How does a small helical protein hold on to a surface made of exposed leucines, a few charged or polar side chains and a loop with free backbone groups? This site on 2-amino-4-hydroxy-6-hydroxymethyldihydropteridine pyrophosphokinase, a folate biosynthesis enzyme taken here from Alphaproteobacteria, asks a binder to cover nonpolar surface while satisfying the polar groups beside it. All structures and changes in binding below come from computation, not experiment.

Target sequence: MAIGTNLPFEGRADGALVDAALERLAVEGLKVLLVSTYRVTEAWPDPADPPFTNAVALLHAGGRSAQGVLDTLLRVERAFGRRRGAPNAPRTLDLDLLDLDGIIVNATGLVLPHPGIARRRFVLEPLGEICPGWIHPVLRLSAADLLGRLSGAV

Starting minibinder, 65 residues: HAFTERDWPSDVPVVGRKISELLQLVREGRLTAEDRESLVLVLKMQFGAEQAEDPARSLIREAAQ

Predicted structure:
Amino acid sequence: MAIGTNLPFEGRADGALVDAALERLAVEGLKVLLVSTYRVTEAWPDPADPPFTNAVALLHAGGRSAQGVLDTLLRVERAFGRRRGAPNAPRTLDLDLLDLDGIIVNATGLVLPHPGIARRRFVLEPLGEICPGWIHPVLRLSAADLLGRLSGAV
Amino acid sequence: HAFTERDWPSDVPVVGRKISELLQLVREGRLTAEDRESLVLVLKMQFGAEQAEDPARSLIREAAQ
């Protein structure tokens, strides 16, 4: 699972907000096994916007379905002030399901593995940090291999 | 990059702490089925699925002694 934030919520921001989100996920029954170091990335294209704090977490889903996990992530995002579907809605918290035991799902609102993994340095770097043995279930490449392909794509 | 560093990725302290925590539960006879699943998952994410089954069983067995 990837996690990101660049806006405060209820007096917490940055790493403190990430910590609060992970605690809430544990309360909801998604046991947090590992969390990467927190990474700060400059907002793009406008560096005057708040910088992003990003991390990846390894969760034990406890036999939940992919839809059950996604529903939990969406519920936690909403609890942290995230409103989807509205133009210019605040993005206080982003929780992205990256992979669940290598299953391949292509359903409305649920695509596994996450279609953005291979293109997102802010995902691949922390994913490779805590999960060096992870293999992309479609591309059959590690996070480090995928990260190297981004460096070669001009 | 020698194979001798494959024993443990020492550059990731959070991984080492989690595995030590789970192995301590094995030593205390307190390893639940969920904790075993967690240990297997963590090891799979370190070494890959094909290798993690054997190392996980070996570590659990060794810690129980």

Residues belong to the binder unless marked as the target's. In helix 1, V14, V15 and K18 lie against the strand carrying target L33 and L34. In helix 2, S38, L41 and V42 gather around target L33, while M45 and Q46 meet the stretch from target I130 to W134. D35 forms a salt bridge with target K31, and E37 hydrogen bonds to target H60. Each design is built from, and compared with, the best so far, called the baseline.

## Design 1

D11->N, V12->I and E62->A leave computed binding about where it is. In the loop before helix 1, V12 rests against target E129, which the longer isoleucine only brushes. Position 11 in that loop and position 62 in helix 3 each lose a negative charge, but neither has a steady target contact before or after. The starting design remains the baseline.

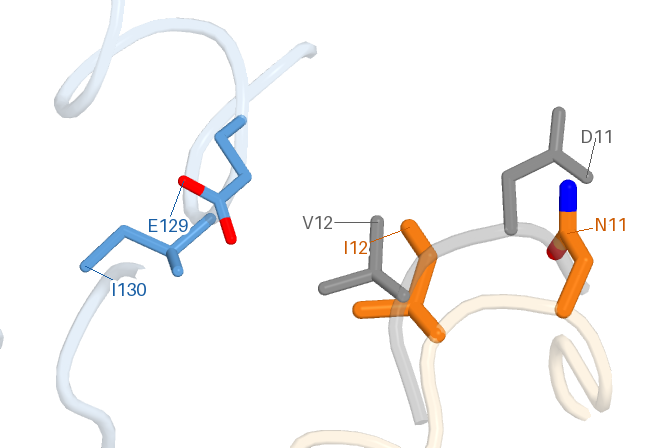
V12->I and D11->N are shown with target E129 and I130, with old side chains in gray, new ones in orange and target residues in blue. Dashes in these pictures mark polar contacts in a single prediction; some don't hold up in repeat predictions, and the text doesn't count them.

## Design 2

With V14->K, S38->G and V42->A, computed binding goes down, and the binder cannot be placed reliably. The original residues all lie on target L33 or L34. Shortening two of them probably uncovers nonpolar surface, glycine may loosen helix 2, and lysine brings a charge near a leucine. Their effects cannot be separated, and none is kept.

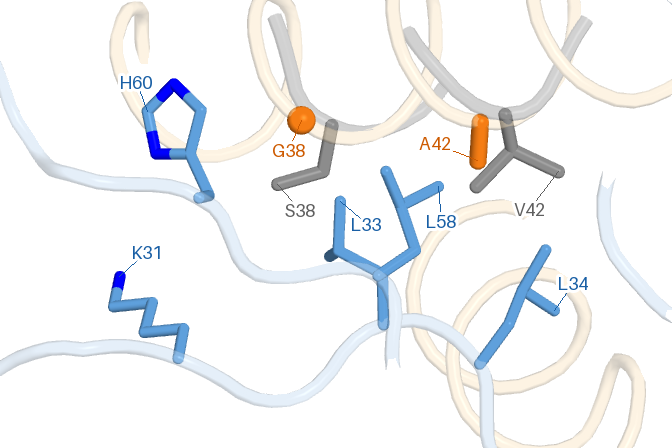
V42->A and S38->G are shown with target K31, L33, L34, L58 and H60.

## Design 3

The combination of V12->I, P55->K and E62->A is expected to enhance affinity, and it becomes the baseline. I12 again only brushes target E129, and positions 55 and 62 in helix 3 have no steady target contact. Elsewhere, L41 gains a contact with target H60. Replacing a proline could steady helix 3, but design 1 differs at both 11 and 55, so the comparison does not isolate that effect.

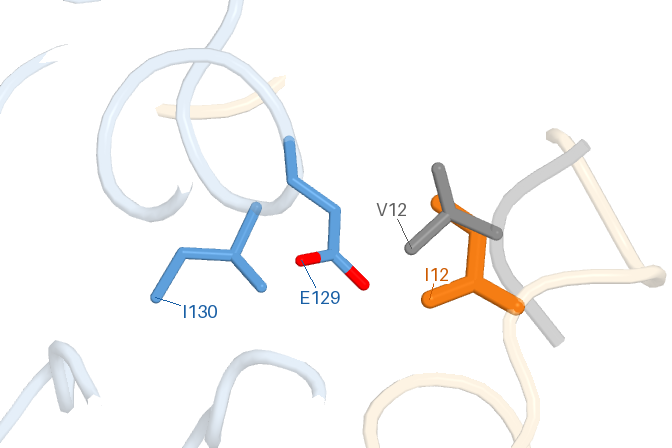
V12->I appears beside target E129 and I130.

## Design 4

K18->T, D35->Q and S38->F are predicted to destabilize the complex severely, leaving no trustworthy binding mode. In the baseline, K18 and S38 touch target L33 and D35 pairs with target K31. Glutamine cannot supply that negative charge, threonine has less reach than lysine, and phenylalanine may not fit where serine sits. The baseline stands.

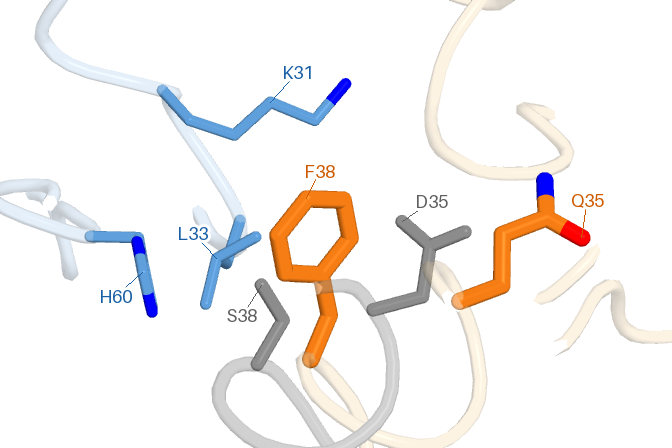
S38->F and D35->Q are drawn with target K31, L33 and H60.

## Design 5

Introducing E37->K, M45->I and Q46->Y into helix 2 sends computed binding sharply down, and the arrangement of the complex becomes uncertain. E37 and Q46 normally hydrogen bond to target H60 and the backbone of target I130, respectively. M45 nestles among target L58, C131 and W134 while its backbone bonds to that of target G133. A branched isoleucine may lack methionine's reach, though either polar change could matter as much. All three are dropped.

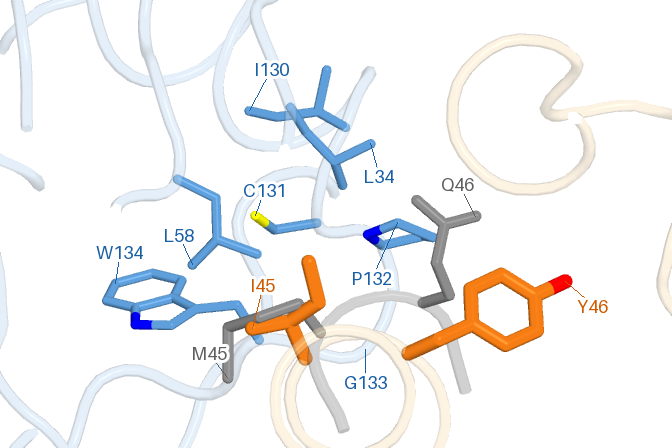
M45->I and Q46->Y are shown with target L34, L58 and I130 through W134.

## Design 6

V15->L, L41->Y and G48->A are expected to reduce affinity greatly, and no dependable placement emerges. In the baseline, V15 meets target L34 and I130, L41 meets target L33, L58 and H60, and loop residue G48 grazes target G133. Every replacement is larger, so crowding is a plausible cause, and tyrosine also brings a hydroxyl to a largely nonpolar patch. Nothing carries forward.

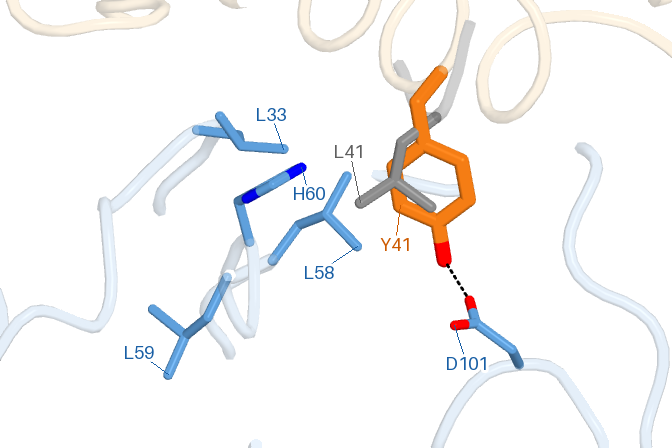
L41->Y is drawn with target L33, L58, L59, H60 and D101.

## Design 7

F47->K alone is predicted to destabilize the complex strongly and is discarded. The binder's position on the target is no longer well defined. F47, at the end of helix 2, only skims target G133, which hardly explains so large an effect. Its ring may instead support the binder's own fold in a way that a charged side chain cannot.

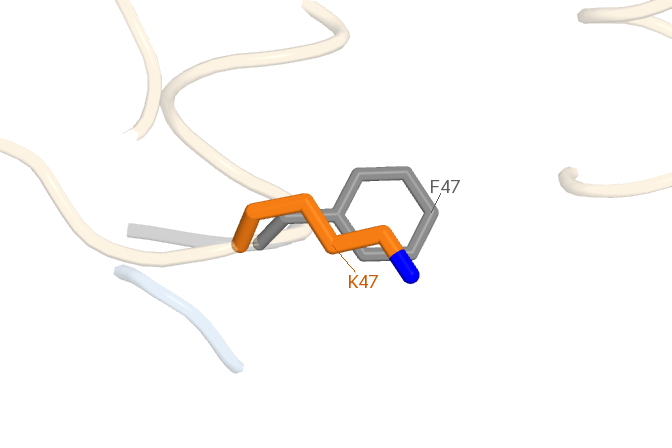
F47->K is shown with no target residue near enough to draw.

## Design 8

After V14->G, V42->W and G48->Q, computed binding falls steeply, with no reliable model of the complex. In this baseline V14 touches target V35, V42 touches target L33 and G48 lies lightly against target G133. Tryptophan may be too bulky for the valine's place, while adding glycine to a helix and removing it from a loop could both disturb the backbone. The baseline is unchanged.

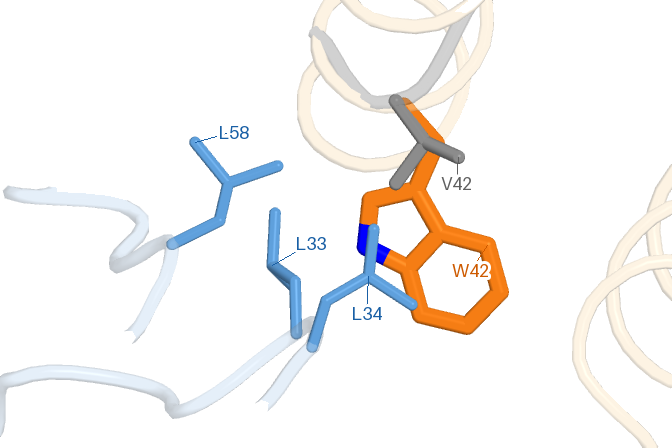
V42->W appears with target L33, L34 and L58.

## Design 9

F47->H is expected to reduce affinity by a wide margin and is not kept. Histidine skims target G133 just as phenylalanine does, but in helix 1, V15 loses its contact with target L34. Together with design 7, this suggests that position 47 needs a nonpolar side chain, perhaps to keep the helices aligned, and that a ring alone is not enough.

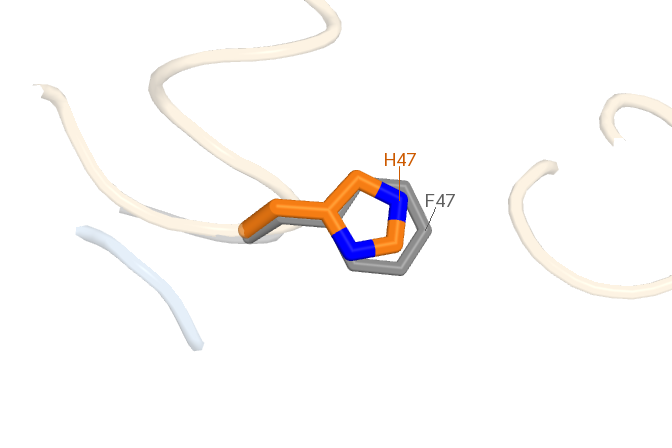
F47->H is shown without target residues, as none lies close enough.

## Design 10

K18->I, L41->V and F47->L lower computed binding, so the baseline stays. The binder shifts on the target. I18 retains the contact with target L33, and L47 keeps a faint one with target G133. The shorter V41 still meets target L33 and L58 but no longer reaches target H60. That lost reach may contribute, although the three substitutions are not tested apart.

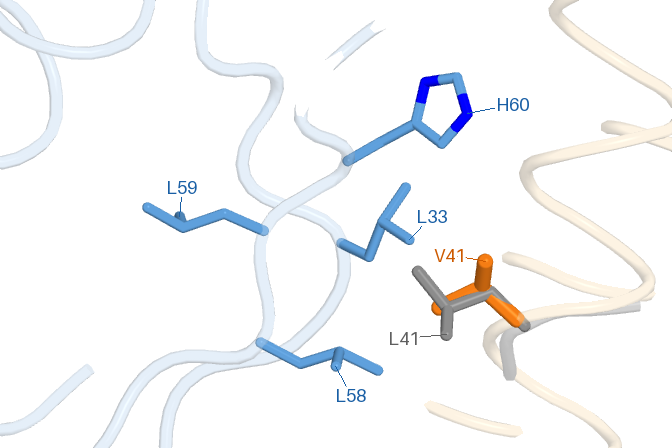
L41->V is drawn with target L33, L58, L59 and H60.

## Design 11

V14->I makes no appreciable difference to predicted affinity. Valine in helix 1 rests on target V35, whereas isoleucine makes only glancing contact with target L34 and V35. The position seems to tolerate a similar branched side chain without profiting from the extra carbon. V14 stays.

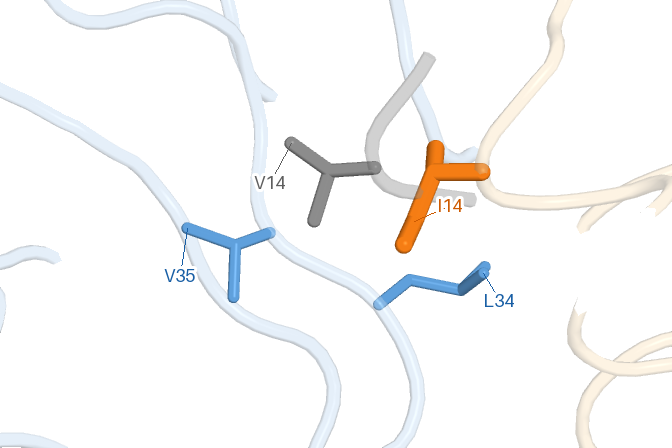
V14->I appears beside target L34 and V35.

## Design 12

Together, V15->T, E37->A and Q46->N are predicted to destabilize the complex greatly, and they are set aside. Polar T15 loses valine's contacts with target L34 and I130. A37 cannot hydrogen bond to target H60 and scarcely reaches it. N46, one methylene shorter than glutamine, loses the bond to the backbone of target I130 and only brushes that region. Any of these losses could account for the result.

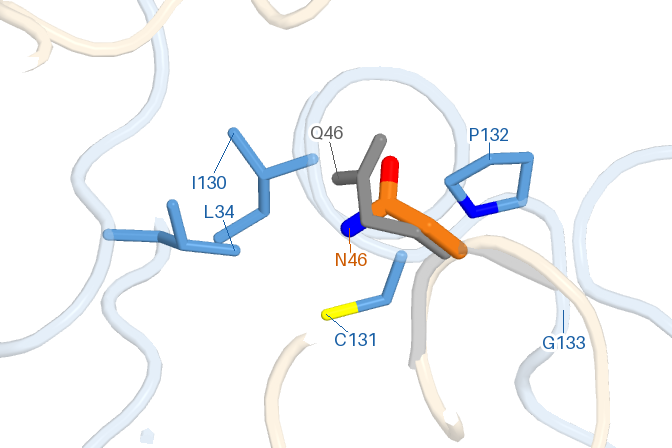
Q46->N is shown with target L34, I130, C131, P132 and G133.

## Design 13

With G16->R, computed binding goes up, giving a new baseline. Neither residue at this helix 1 position has a steady target contact, though I12 now settles against target E129. The benefit is therefore probably indirect. Arginine favors a helix much more than glycine does, and it may steady the segment that presents V14, V15 and K18.

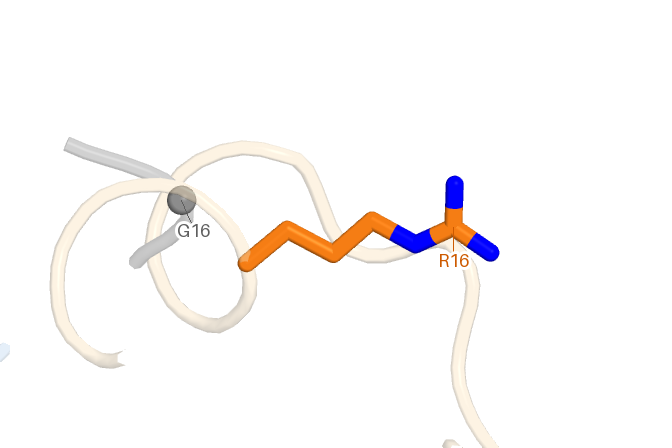
G16->R is shown with no target residue within drawing range.

## Design 14

V42->F is expected to reduce affinity sharply and is rejected. Valine in helix 2 touches both target L33 and L34, while phenylalanine keeps only the latter. V14 also loses target L34. New contacts appear, with P9 and S10 against target P132 and S10 bonded to the backbone of target E129, but they do not compensate. The ring seems too large to let the helices sit properly on the strand.

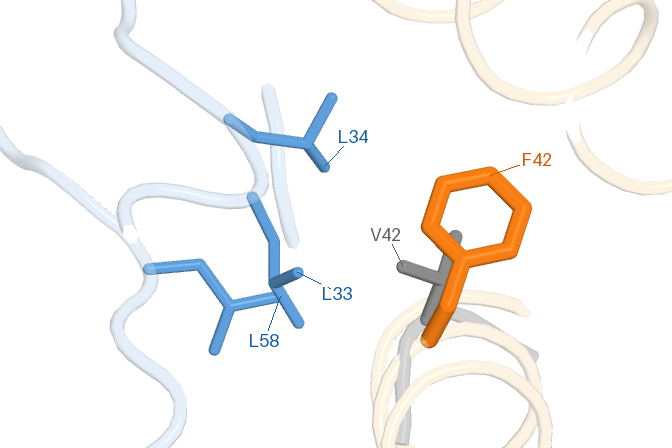
V42->F is drawn with target L33, L34 and L58.

## Design 15

E37->L, L41->V and M45->I bring a large drop in computed binding, and the binder finds no convincing position. Leucine cannot reproduce the hydrogen bond from E37 to target H60. The other two substitutions put shorter, beta-branched residues into helix 2 where it covers target L33, L58, C131 and W134, which could weaken both packing and helix. The baseline is retained.

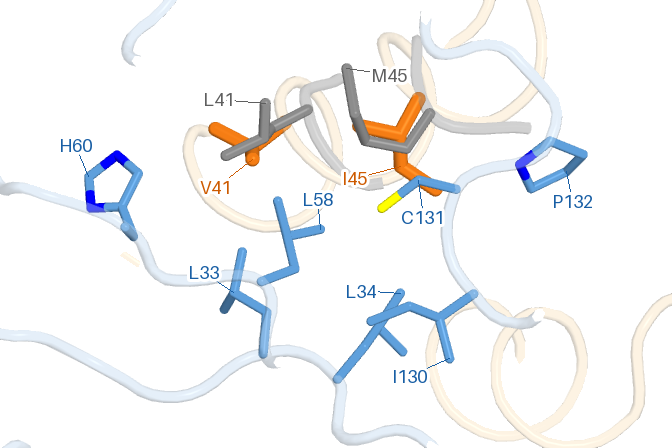
M45->I and L41->V appear with target L33, L34, L58, H60 and I130 through P132.

## Design 16

The set K18->L, D35->E and Q46->E is predicted to destabilize the complex severely and is dropped. Its structure is too uncertain to read contacts from. In the baseline, K18 lies across target L33 and L34, D35 pairs with target K31 and Q46 bonds to the backbone of target I130. Glutamate lacks glutamine's hydrogen bond donor at 46, and at 35 it preserves the charge but may alter the salt bridge geometry.

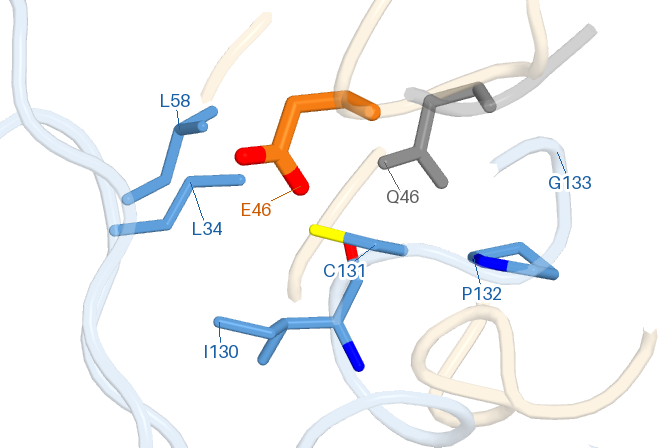
Q46->E, laid onto the earlier design's pose, is shown with target L34, L58 and I130 through G133.

## Design 17

D11->N, L31->F and F47->L are predicted to stabilize the complex, and all three enter the baseline. Binder loop positions 11 and 31 have no steady target contact before or after, and L47 grazes target G133 as F47 does. These contacts do not explain the gain. Better packing within the binder is possible, and leucine fits the idea that position 47 should stay nonpolar, but no single substitution can be credited.

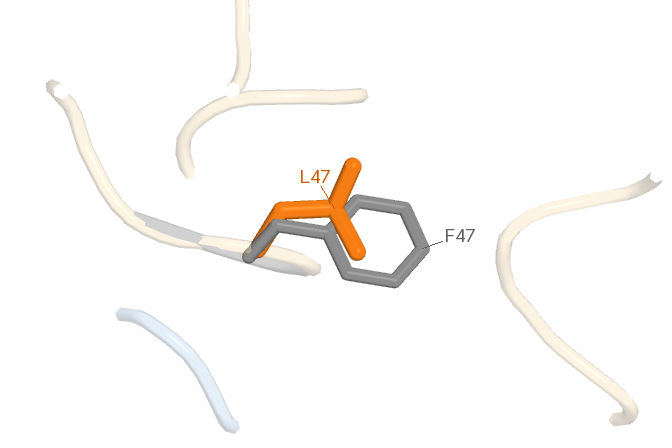
F47->L is shown with no target residue close enough to include.

## Design 18

With I12->V, L41->F and Q46->R, computed binding goes far down, and the baseline holds. R46 loses the bond to the backbone of target I130 and only skims target P132 and G133. F41 still meets target L33 and L58, but E34 and E37 no longer rest against target H60, and V14 leaves target L34. Position 12 has only faint contacts either way. The larger residues in helix 2 may be unseating other parts of the interface.

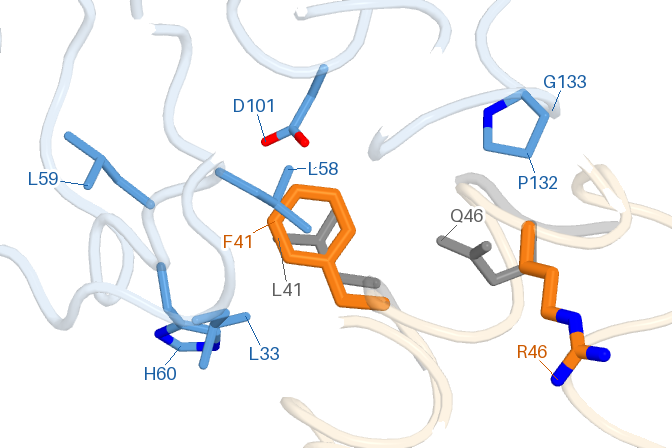
L41->F and Q46->R are drawn with target residues including L33, L58, H60, P132 and G133.

## Design 19

K18->M, E37->L and Q46->S are expected to reduce affinity and are not adopted. M18 covers target L33 and L34 as lysine does. L37 still touches target H60 but cannot hydrogen bond to it, and S46 trades the bond to the backbone of target I130 for light contact with target P132 and G133. With much of the packing preserved, the missing hydrogen bonds are a likely cause.

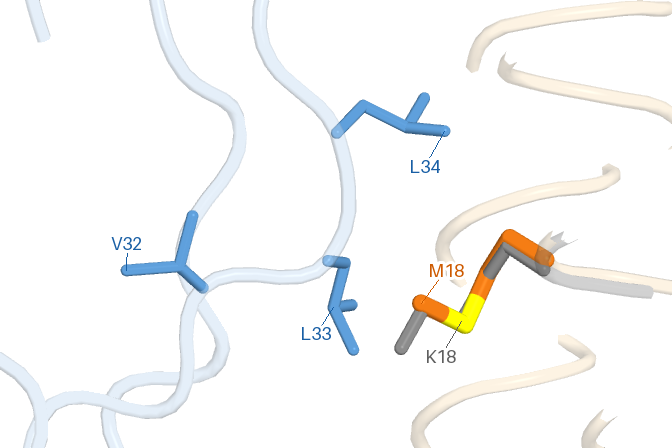
K18->M appears with target V32, L33 and L34.

## The final design

Design 17 is the best overall, with predicted binding far stronger than that of the start. It carries D11->N, V12->I, G16->R, L31->F, F47->L, P55->K and E62->A.

Final sequence: HAFTERDWPSNIPVVRRKISELLQLVREGRFTAEDRESLVLVLKMQLGAEQAEDKARSLIRAAAQ

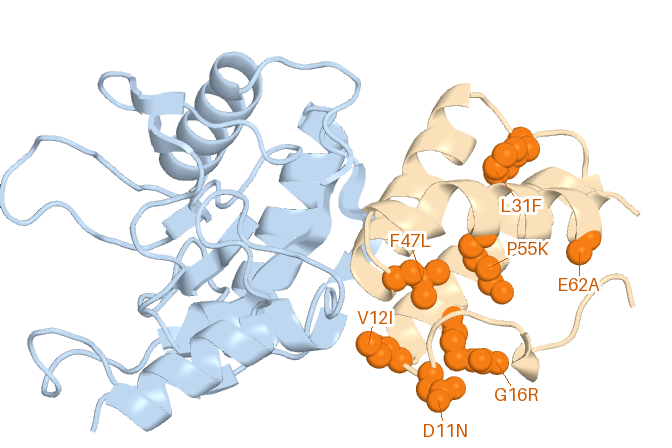
The final complex is shown with the target in pale blue, the binder in pale orange and the side chains that differ from the start as orange spheres.

## What this target wants

The predictions favor a closely fitted nonpolar center over target L33, L34 and L58. It is supplied by V14, V15 and the aliphatic stem of K18 in helix 1, together with a small S38, L41 and a compact V42 in helix 2. The long, flexible M45 extends it to target C131 and W134 and makes a backbone hydrogen bond with target G133.

Around that center, the favored designs keep D35 for target K31, E37 for target H60 and Q46 for the backbone of target I130, and in the final design E34 also rests on target H60. Most interface positions are changed only in groups, so their individual requirements remain inferences.

The clearest things to avoid, according to the predictions, are a bulky aromatic residue at 42 and a polar or charged residue at 47. Combinations that remove the peripheral hydrogen bonds or resize L41 also fare poorly. Every computed gain comes from positions with little or no target contact in the resulting design, most clearly from replacing the helical G16. The predictions thus favor preserving the binding face and refining the scaffold behind it.